# Mutating a minibinder against an acyl carrier protein

The starting design is a helical minibinder of 88 residues that lays its first and third helices against an acyl carrier protein from Actinomycetes. Every structure and every effect on binding described here is a computer prediction, not a measurement.

Target sequence: MSSESSELDQLRAWVTSRAADLPPGGLTDDLPLLSGRHLTSLHIPELILLLERLRRRVIDVESLGAGDFRDVATIAARFLDTETEGAGT

Starting binder: SKRAIELARAQAKIFLQVAIEQFPAAKEAMFKVKKEFKKIIRKIGEEHEGLGGLSKEKQKNFFETVDKMADEIYEEAKKANKEAEANN

Computed backbone of the complex, before any changes:
């Protein structure tokens, strides 16, 4: 499996371990994290630091908005996108 | 500690945007709340300044204070949104 798949799995595991009131089927990639109240504002700094570790690059936090953290799919597309490996090769 | 303040500002900004998304009629009221939030984050940052981003316990307490204020802001936004809808 590619490293992108591993990073996405780590994100899913992290969210699953922190989120409140997950549905019986567990976390889906389109579950609204903040507006659905599954994560609190306390989780935002932790999530940013996790994403920096997974991507091994600093995130410009002043450019961030609520839309960047809407759900796992959005987070993965905006921060864990490794298309540079696919696109640059 | 400087990084902790930047993260707290992002925490506050993102949560305010979530509240505005939930309660769009309260947008102008949320501007005032943003100013107050900024002052509180600066005060908390000053309490940690001499200790240089210390223990994880201190960082957690800092972010928990921001989260507590976020709950109060959410309730104020909800009330302002109801008042704005009633006046529309």
């Amino acid at each position: 499996m590619s490293s992108e798949s591993s990073e996405l799995d780590q994100l899913r595991a992290w969210v699953t371990s922190r989120a409140a009131d997950l549905p019986p089927g567990g976390l889906t990639d389109d579950l609204p994290l903040l507006s659905g109240r599954h994560l609190t504002s306390l989780h935002i700094p932790e999530l940013i630091l996790l994403l920096e570790r997974l991507r091994r690059r600093v995130i410009d936090v002043e450019s961030l908005g609520a839309g960047d953290f809407r759900d796992v799919a959005t987070i993965a597309a905006r921060f864990l996108d490794t298309e540079t490996e696919g696109a640059g090769t | 500690s400087k990084r902790a303040i930047e993260l707290a500002r992002a925490q506050a900004k993102i949560f305010l945007q979530v509240a505005i998304e939930q309660f769009p009629a309260a947008k102008e009221a949320m501007f005032k709340v943003k100013k107050e939030f900024k002052k509180i984050i600066r005060k908390i940052g000053e309490e940690h300044e001499g200790l240089g981003g210390l223990s994880k316990e201190k960082q957690k307490n800092f972010f928990e204070t921001v989260d507590k204020m976020a709950d109060e802001i959410y309730e104020e936004a909800k009330k302002a949104n109801k008042e704005a809808e009633a006046n529309n």

Helix 1 makes most of the contact. Its L7 rests on target I48 and L49, its I14 sits among target I44, G65, A66 and F69, and its V18 meets target L34. Alongside them, binder R3 pairs with target E52, while binder K13 and Q17 hydrogen-bond to the target backbone between E62 and A66.

The helices converge on target S41, which hydrogen-bonds with binder Q11 and, from helix 3, D67. Nearby, binder F63 covers target P45, and binder E64 leans on target L42. Each candidate is made from the best design so far, called the parent, and compared with it.

## Candidate 1: A10->M, Q22->Y, F63->V

In helix 1, A10 grazes target I48 and V61, and Q22 just reaches target S35. In helix 3, F63 lies on target P45. With all three mutated, predicted affinity decreases sharply.

No reliable binding pose emerges. Methionine may crowd a space that fits alanine, or valine may leave the target's proline uncovered, but the effects cannot be separated.

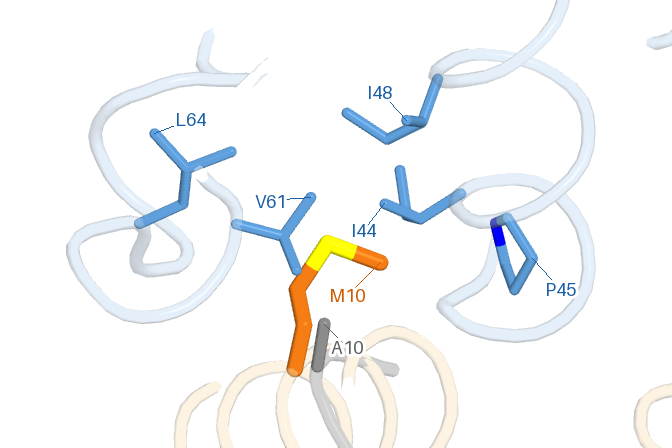
Binder A10->M, with the old side chain in gray, the new one in orange, and target I44, P45, I48, V61 and L64 in blue. Throughout, dashed lines are the polar contacts of just the one model drawn; the text counts only contacts that most of the models share.

## Candidate 2: R3->D

This mutation reverses the charge of the helix 1 residue that forms a salt bridge with target E52. The candidate ranks about level with the parent, which stays.

D3 finds no lasting partner, and binder E64 leaves target L42. However, binder K2 takes over the bridge to target E52 and hydrogen-bonds to the backbone of target I59. The neighbouring positive charge probably covers for the lost arginine.

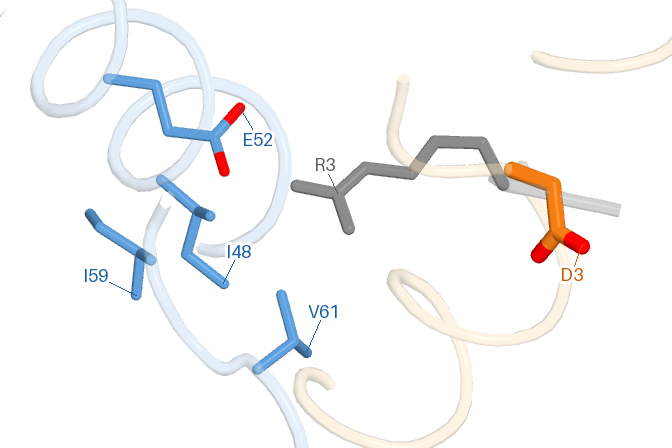
Binder R3->D beside target I48, E52, I59 and V61.

## Candidate 3: K13->E, Q17->E, I44->A

Binder K13 hydrogen-bonds to the backbone of target E62 and L64, and Q17 to that of target A66. The binder's own I44, in helix 2, is off the interface. Predicted affinity is essentially unchanged, and the mutations are not kept.

E13 loses the lysine's bonds, as expected of a carboxylate with no hydrogen to donate, while E17 still bonds to target A66. The bonds from position 13 seem dispensable in this parent.

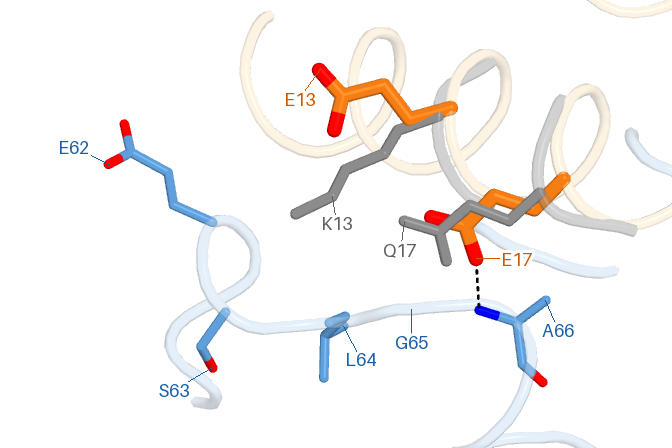
Binder Q17->E and K13->E along target E62 to A66.

## Candidate 4: L7->Q, K13->R, I14->P, D67->K

All four positions touch the target: L7 at I48 and L49, K13 at the backbone of E62 and L64, I14 around I44 and F69, and D67 at S41 and L42. The candidate is far inferior by the score.

It cannot be placed on the target with confidence. Proline may distort helix 1, glutamine makes a hydrophobic contact polar, and lysine cannot accept hydrogen bonds as aspartate does. Any of these could contribute.

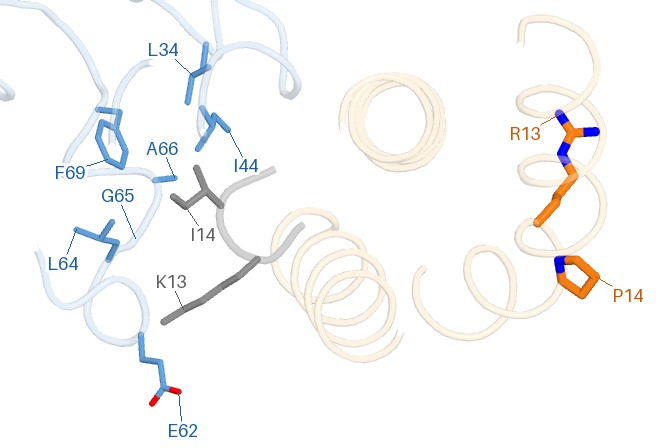
Binder I14->P and K13->R, laid onto the parent's pose, with target L34, I44, E62, L64, G65, A66 and F69.

## Candidate 5: A4->V, E6->K, F37->V

Binder E6, in helix 1, only brushes target V61. Neither A4 in the same helix nor F37 in helix 2 has a steady target contact. This candidate is predicted to bind better and becomes the parent.

K6 lies against target V61 and E62, and binder I14 now also reaches target L64. Replacing an acid with a base beside a target glutamate plausibly relieves repulsion, although the two valines may contribute through the binder's fold.

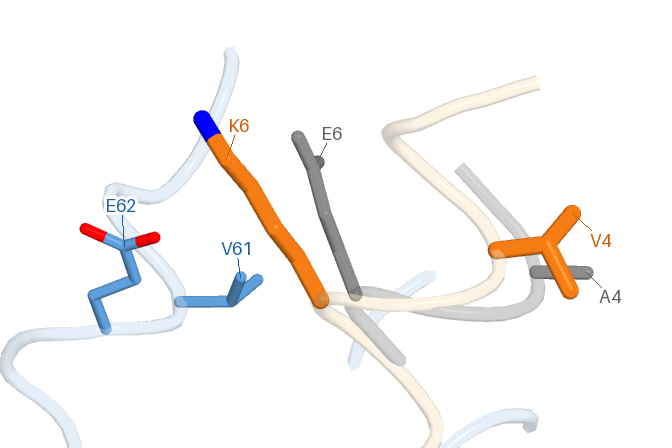
Binder E6->K and A4->V near target V61 and E62.

## Candidate 6: Q11->H, I14->S, F63->Y, A70->L

Binder Q11 hydrogen-bonds to target S41, which A70 in helix 3 only skims. I14 fills the patch around target I44, L64 and F69, and F63 covers target P45. The combination ranks far worse.

There is no dependable pose to inspect. Serine would leave the hydrophobic patch largely bare, and histidine or leucine could disturb the bonds around target S41.

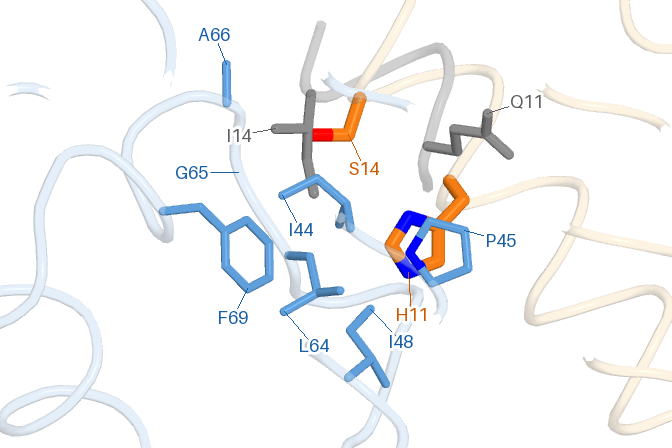
Binder Q11->H and I14->S with target I44, P45, I48, L64, G65, A66 and F69.

## Candidate 7: L7->Y, Q17->T

Along helix 1, L7 sits on target I48 and L49, and Q17 bonds to the backbone of target A66. By the score, the candidate is about equal to the parent and does not replace it.

Y7 keeps the leucine's contacts, adds target V61 and hydrogen-bonds to target E52, while binder D71 pairs with target R37. Against that, T17 touches target A66 without a hydrogen bond, and binder K6 loses target V61. Gains and losses may simply cancel.

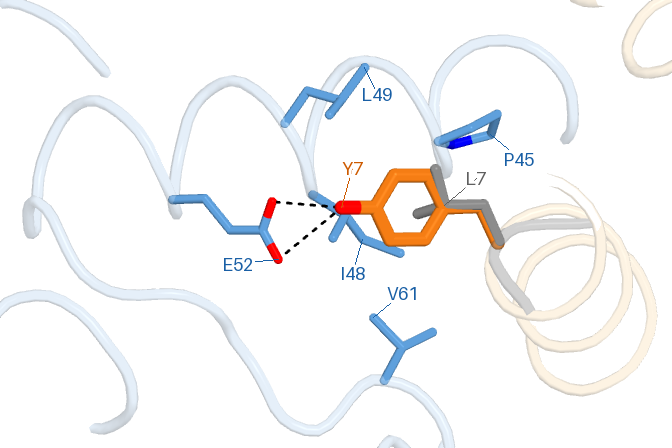
Binder L7->Y among target P45, I48, L49, E52 and V61.

## Candidate 8: I14->L, Q22->M

Binder I14 contacts target I44, L64, G65, A66 and F69. In this parent, Q22 hydrogen-bonds to the backbone of target S35. The modelled interface deteriorates.

L14 holds most of the patch but misses target A66, M22 touches target S35 without the bond, and binder K6 slips off target E62. The patch may prefer isoleucine's branching, though the lost hydrogen bond is an equally reasonable explanation.

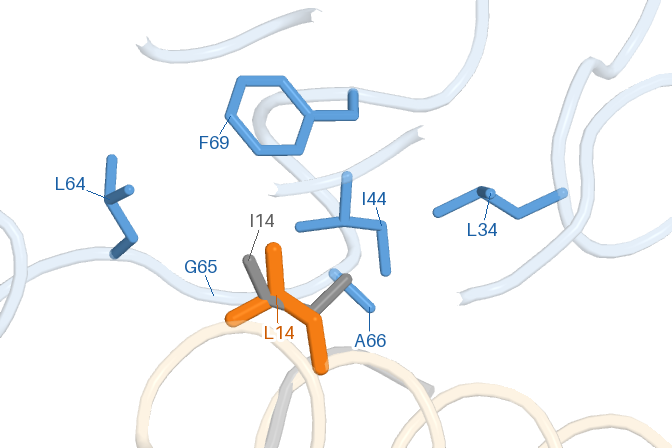
Binder I14->L with target L34, I44, L64, G65, A66 and F69.

## Candidate 9: K6->R, Q17->A, F63->W

In the parent, K6 rests on target V61 and E62, Q17 bonds to target A66, and F63 meets target P45. Mutating them together brings a large decrease in predicted affinity.

R6 trades target E62 for a salt bridge with E52 and a backbone bond to I59. A17 and W63 still touch their partners, but the bond to target A66 is gone, and binder I14 loses target G65 and A66. Perhaps the binder lifts away from this stretch; which mutation would drive that is unclear.

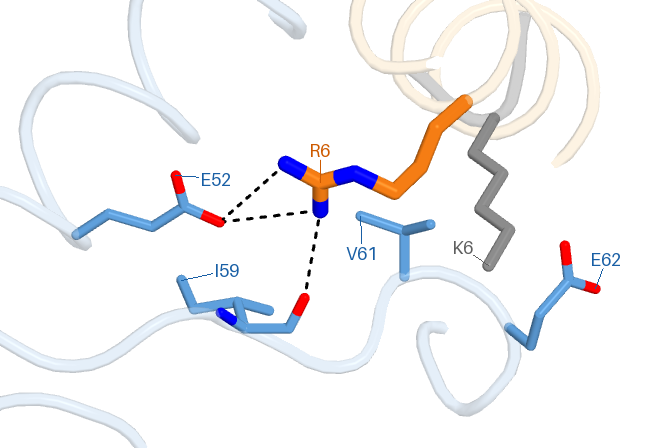
Binder K6->R near target E52, I59, V61 and E62.

## Candidate 10: K6->T, I14->V, E21->I

These mutations span helix 1: K6 lies on target V61 and E62, I14 occupies the patch around target F69, and E21 grazes target A66. The candidate is predicted to bind far worse.

Its placement on the target is uncertain. Valine keeps isoleucine's branching but is a carbon smaller and may underfill the patch, while threonine removes the positive charge beside target E62.

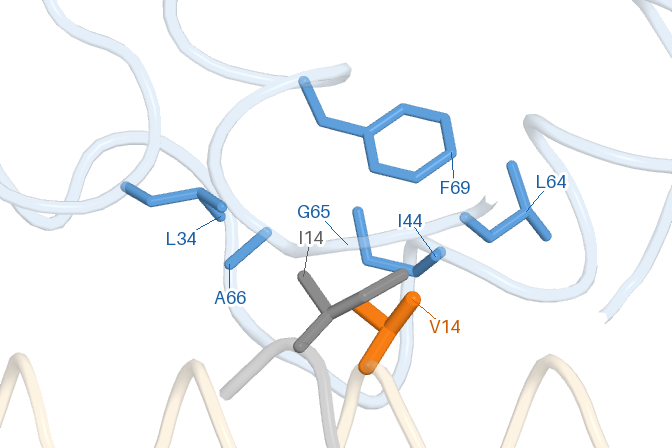
Binder I14->V with target L34, I44, L64, G65, A66 and F69.

## Candidate 11: A70->N, D71->E

In helix 3, A70 scarcely reaches target S41, and D71 has no steady partner. The modelled interface improves, and both mutations are carried forward.

N70 sits against target S41 and hydrogen-bonds to it, and E71 forms a salt bridge with target R37, although binder K6 loses target V61. Both new side chains are longer, so they probably span gaps to polar partners more easily. Either or both may account for the gain.

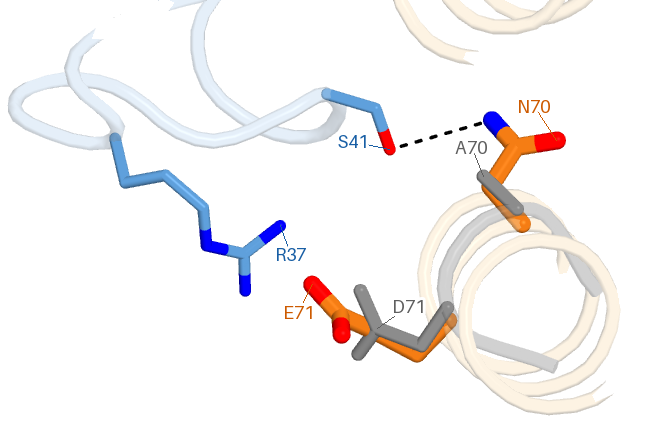
Binder A70->N and D71->E with target R37 and S41.

## Candidate 12: F31->E

Binder F31, in helix 2, makes no sustained contact with the target. With glutamate there, the candidate is superior by the score and becomes the parent.

E31 makes none either, so contacts do not explain the result. A charged, helix-friendly residue may suit this part of the binder better than an aromatic ring.

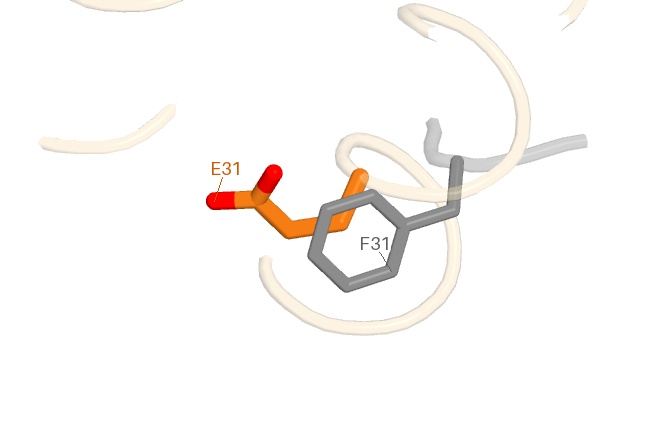
Binder F31->E, with no target residue close enough to draw.

## Candidate 13: K13->E, Q17->E, A19->L, I44->A

Binder K13 bonds to the backbone of target E62 and L64, and Q17 to that of target A66. Binder A19 in helix 1 and I44 in helix 2 lie outside the interface. The candidate ranks worse.

E13 again loses contact, E17 holds target A66, and binder D67 gains a backbone bond to target S41. Three of these mutations were neutral together in candidate 3, which casts suspicion on A19->L, but the parent has also changed since then.

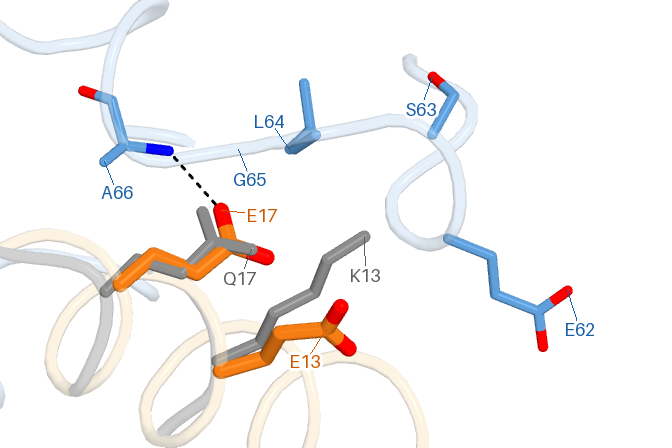
Binder Q17->E and K13->E beside target E62, S63, L64, G65 and A66.

## Candidate 14: E46->K, H48->F

Neither E46 nor H48, both in binder helix 2, engages the target. Predicted affinity holds about steady, and the parent is retained.

The new side chains also stay clear of the target, which probably explains why the changes in charge and polarity matter so little.

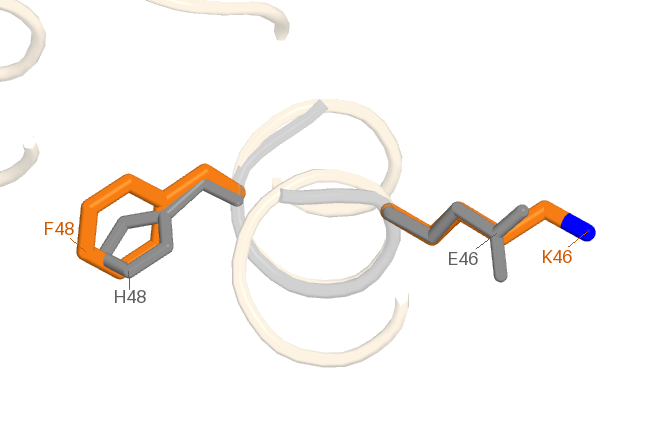
Binder E46->K and H48->F, with no target residue within drawing range.

## Candidate 15: M30->I, V33->G, I40->F, K58->Q

Binder M30, V33 and I40 belong to helix 2 and K58 to helix 3, and none has a steady target contact. Predicted affinity increases, so all four mutations pass into the parent.

The new residues remain off the interface, but binder L7 now reaches target P45. Repacking within the binder might adjust how helix 1 sits, though no single mutation can be credited.

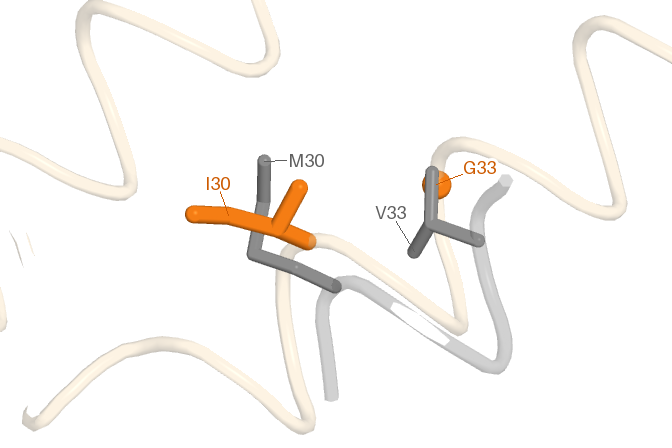
Binder M30->I and V33->G, with no target residue near enough to show.

## Candidate 16: E21->L

Binder E21, in helix 1, makes only glancing contact with target A66. The candidate is predicted to bind about as well as the parent and is not adopted.

L21 is just as marginal. Binder V18 gains contact with target A66 and binder D67 a backbone bond to target S41, without evident benefit. Position 21 seems too peripheral for the added hydrophobic surface to pay off.

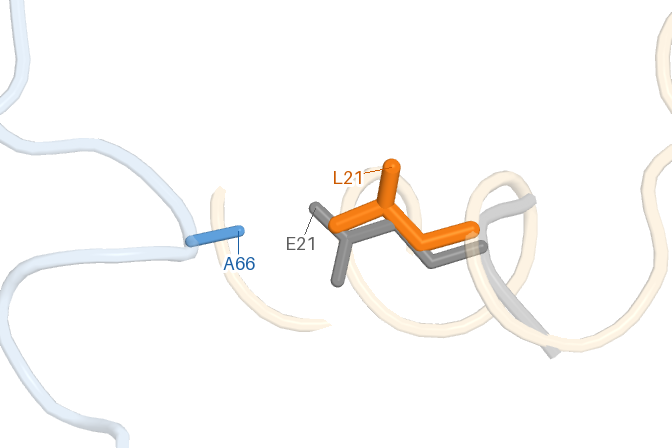
Binder E21->L beside target A66.

## Candidate 17: L7->H, A10->L, F63->L

Binder L7 rests on target P45, I48 and L49, A10 lightly touches target I44, I48 and V61, and F63 covers target P45. This set ranks far worse than the parent.

H7 and L63 keep the same partners, and L10 presses on target I44, I48, V61 and L64. Meanwhile, binder I14 exchanges target L64 for A66, and binder Q11 loses its bond to the backbone of target S41. Bulk at position 10 may displace helix 1, which would also fit candidate 1. Both candidates alter F63 as well, however, and histidine is a more polar cover for a hydrophobic surface.

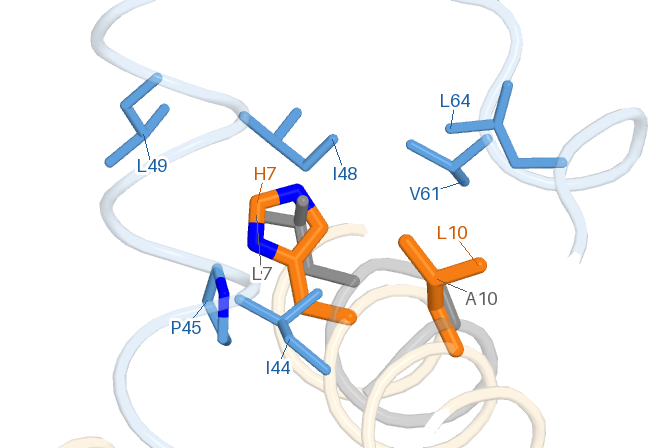
Binder L7->H and A10->L with target I44, P45, I48, L49, V61 and L64.

## The final design

The best design is candidate 15, which carries A4->V, E6->K, M30->I, F31->E, V33->G, F37->V, I40->F, K58->Q, A70->N and D71->E. It ranks far better than the start, and its interface is predicted with confidence.

Final binder: SKRVIKLARAQAKIFLQVAIEQFPAAKEAIEKGKKEVKKFIRKIGEEHEGLGGLSKEQQKNFFETVDKMNEEIYEEAKKANKEAEANN

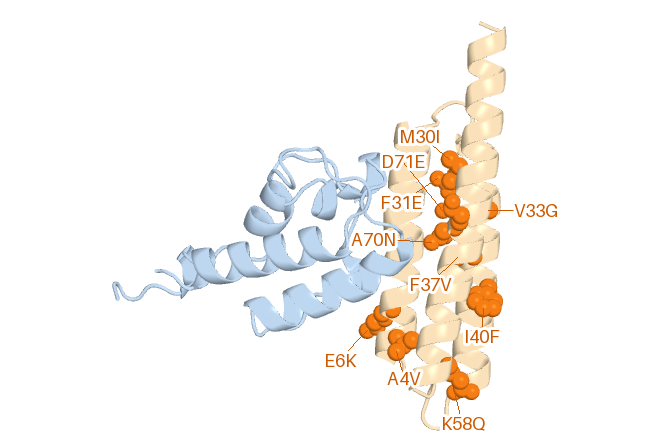
The whole final complex, with the target in pale blue, the binder in pale orange, and side chains that differ from the start as orange spheres.

## What this target wants from a binder

The predictions favor a closely fitted hydrophobic ridge on helix 1. Isoleucine at binder position 14 fills the patch around target I44, L64 and F69, and leucine at 7 covers target P45, I48 and L49, with tyrosine apparently tolerated. Alanine at binder position 10 and phenylalanine at 63 complete the fit.

Around that core, they favor polar side chains that reach their partners: binder Q11, D67 and N70 at target S41, binder E71 at target R37, and positive charges early in helix 1 facing target E52 and E62. Binder positions 3, 13, 17 and 21 look more forgiving, and mutations away from the interface can also improve the ranking.

The predictions argue against replacing binder I14 or F63, enlarging binder A10, or disturbing the hydrogen bonds from binder Q11 and D67. Every candidate mutated at those positions ranks worse, even with conservative replacements, although each also carries other mutations that may share the blame.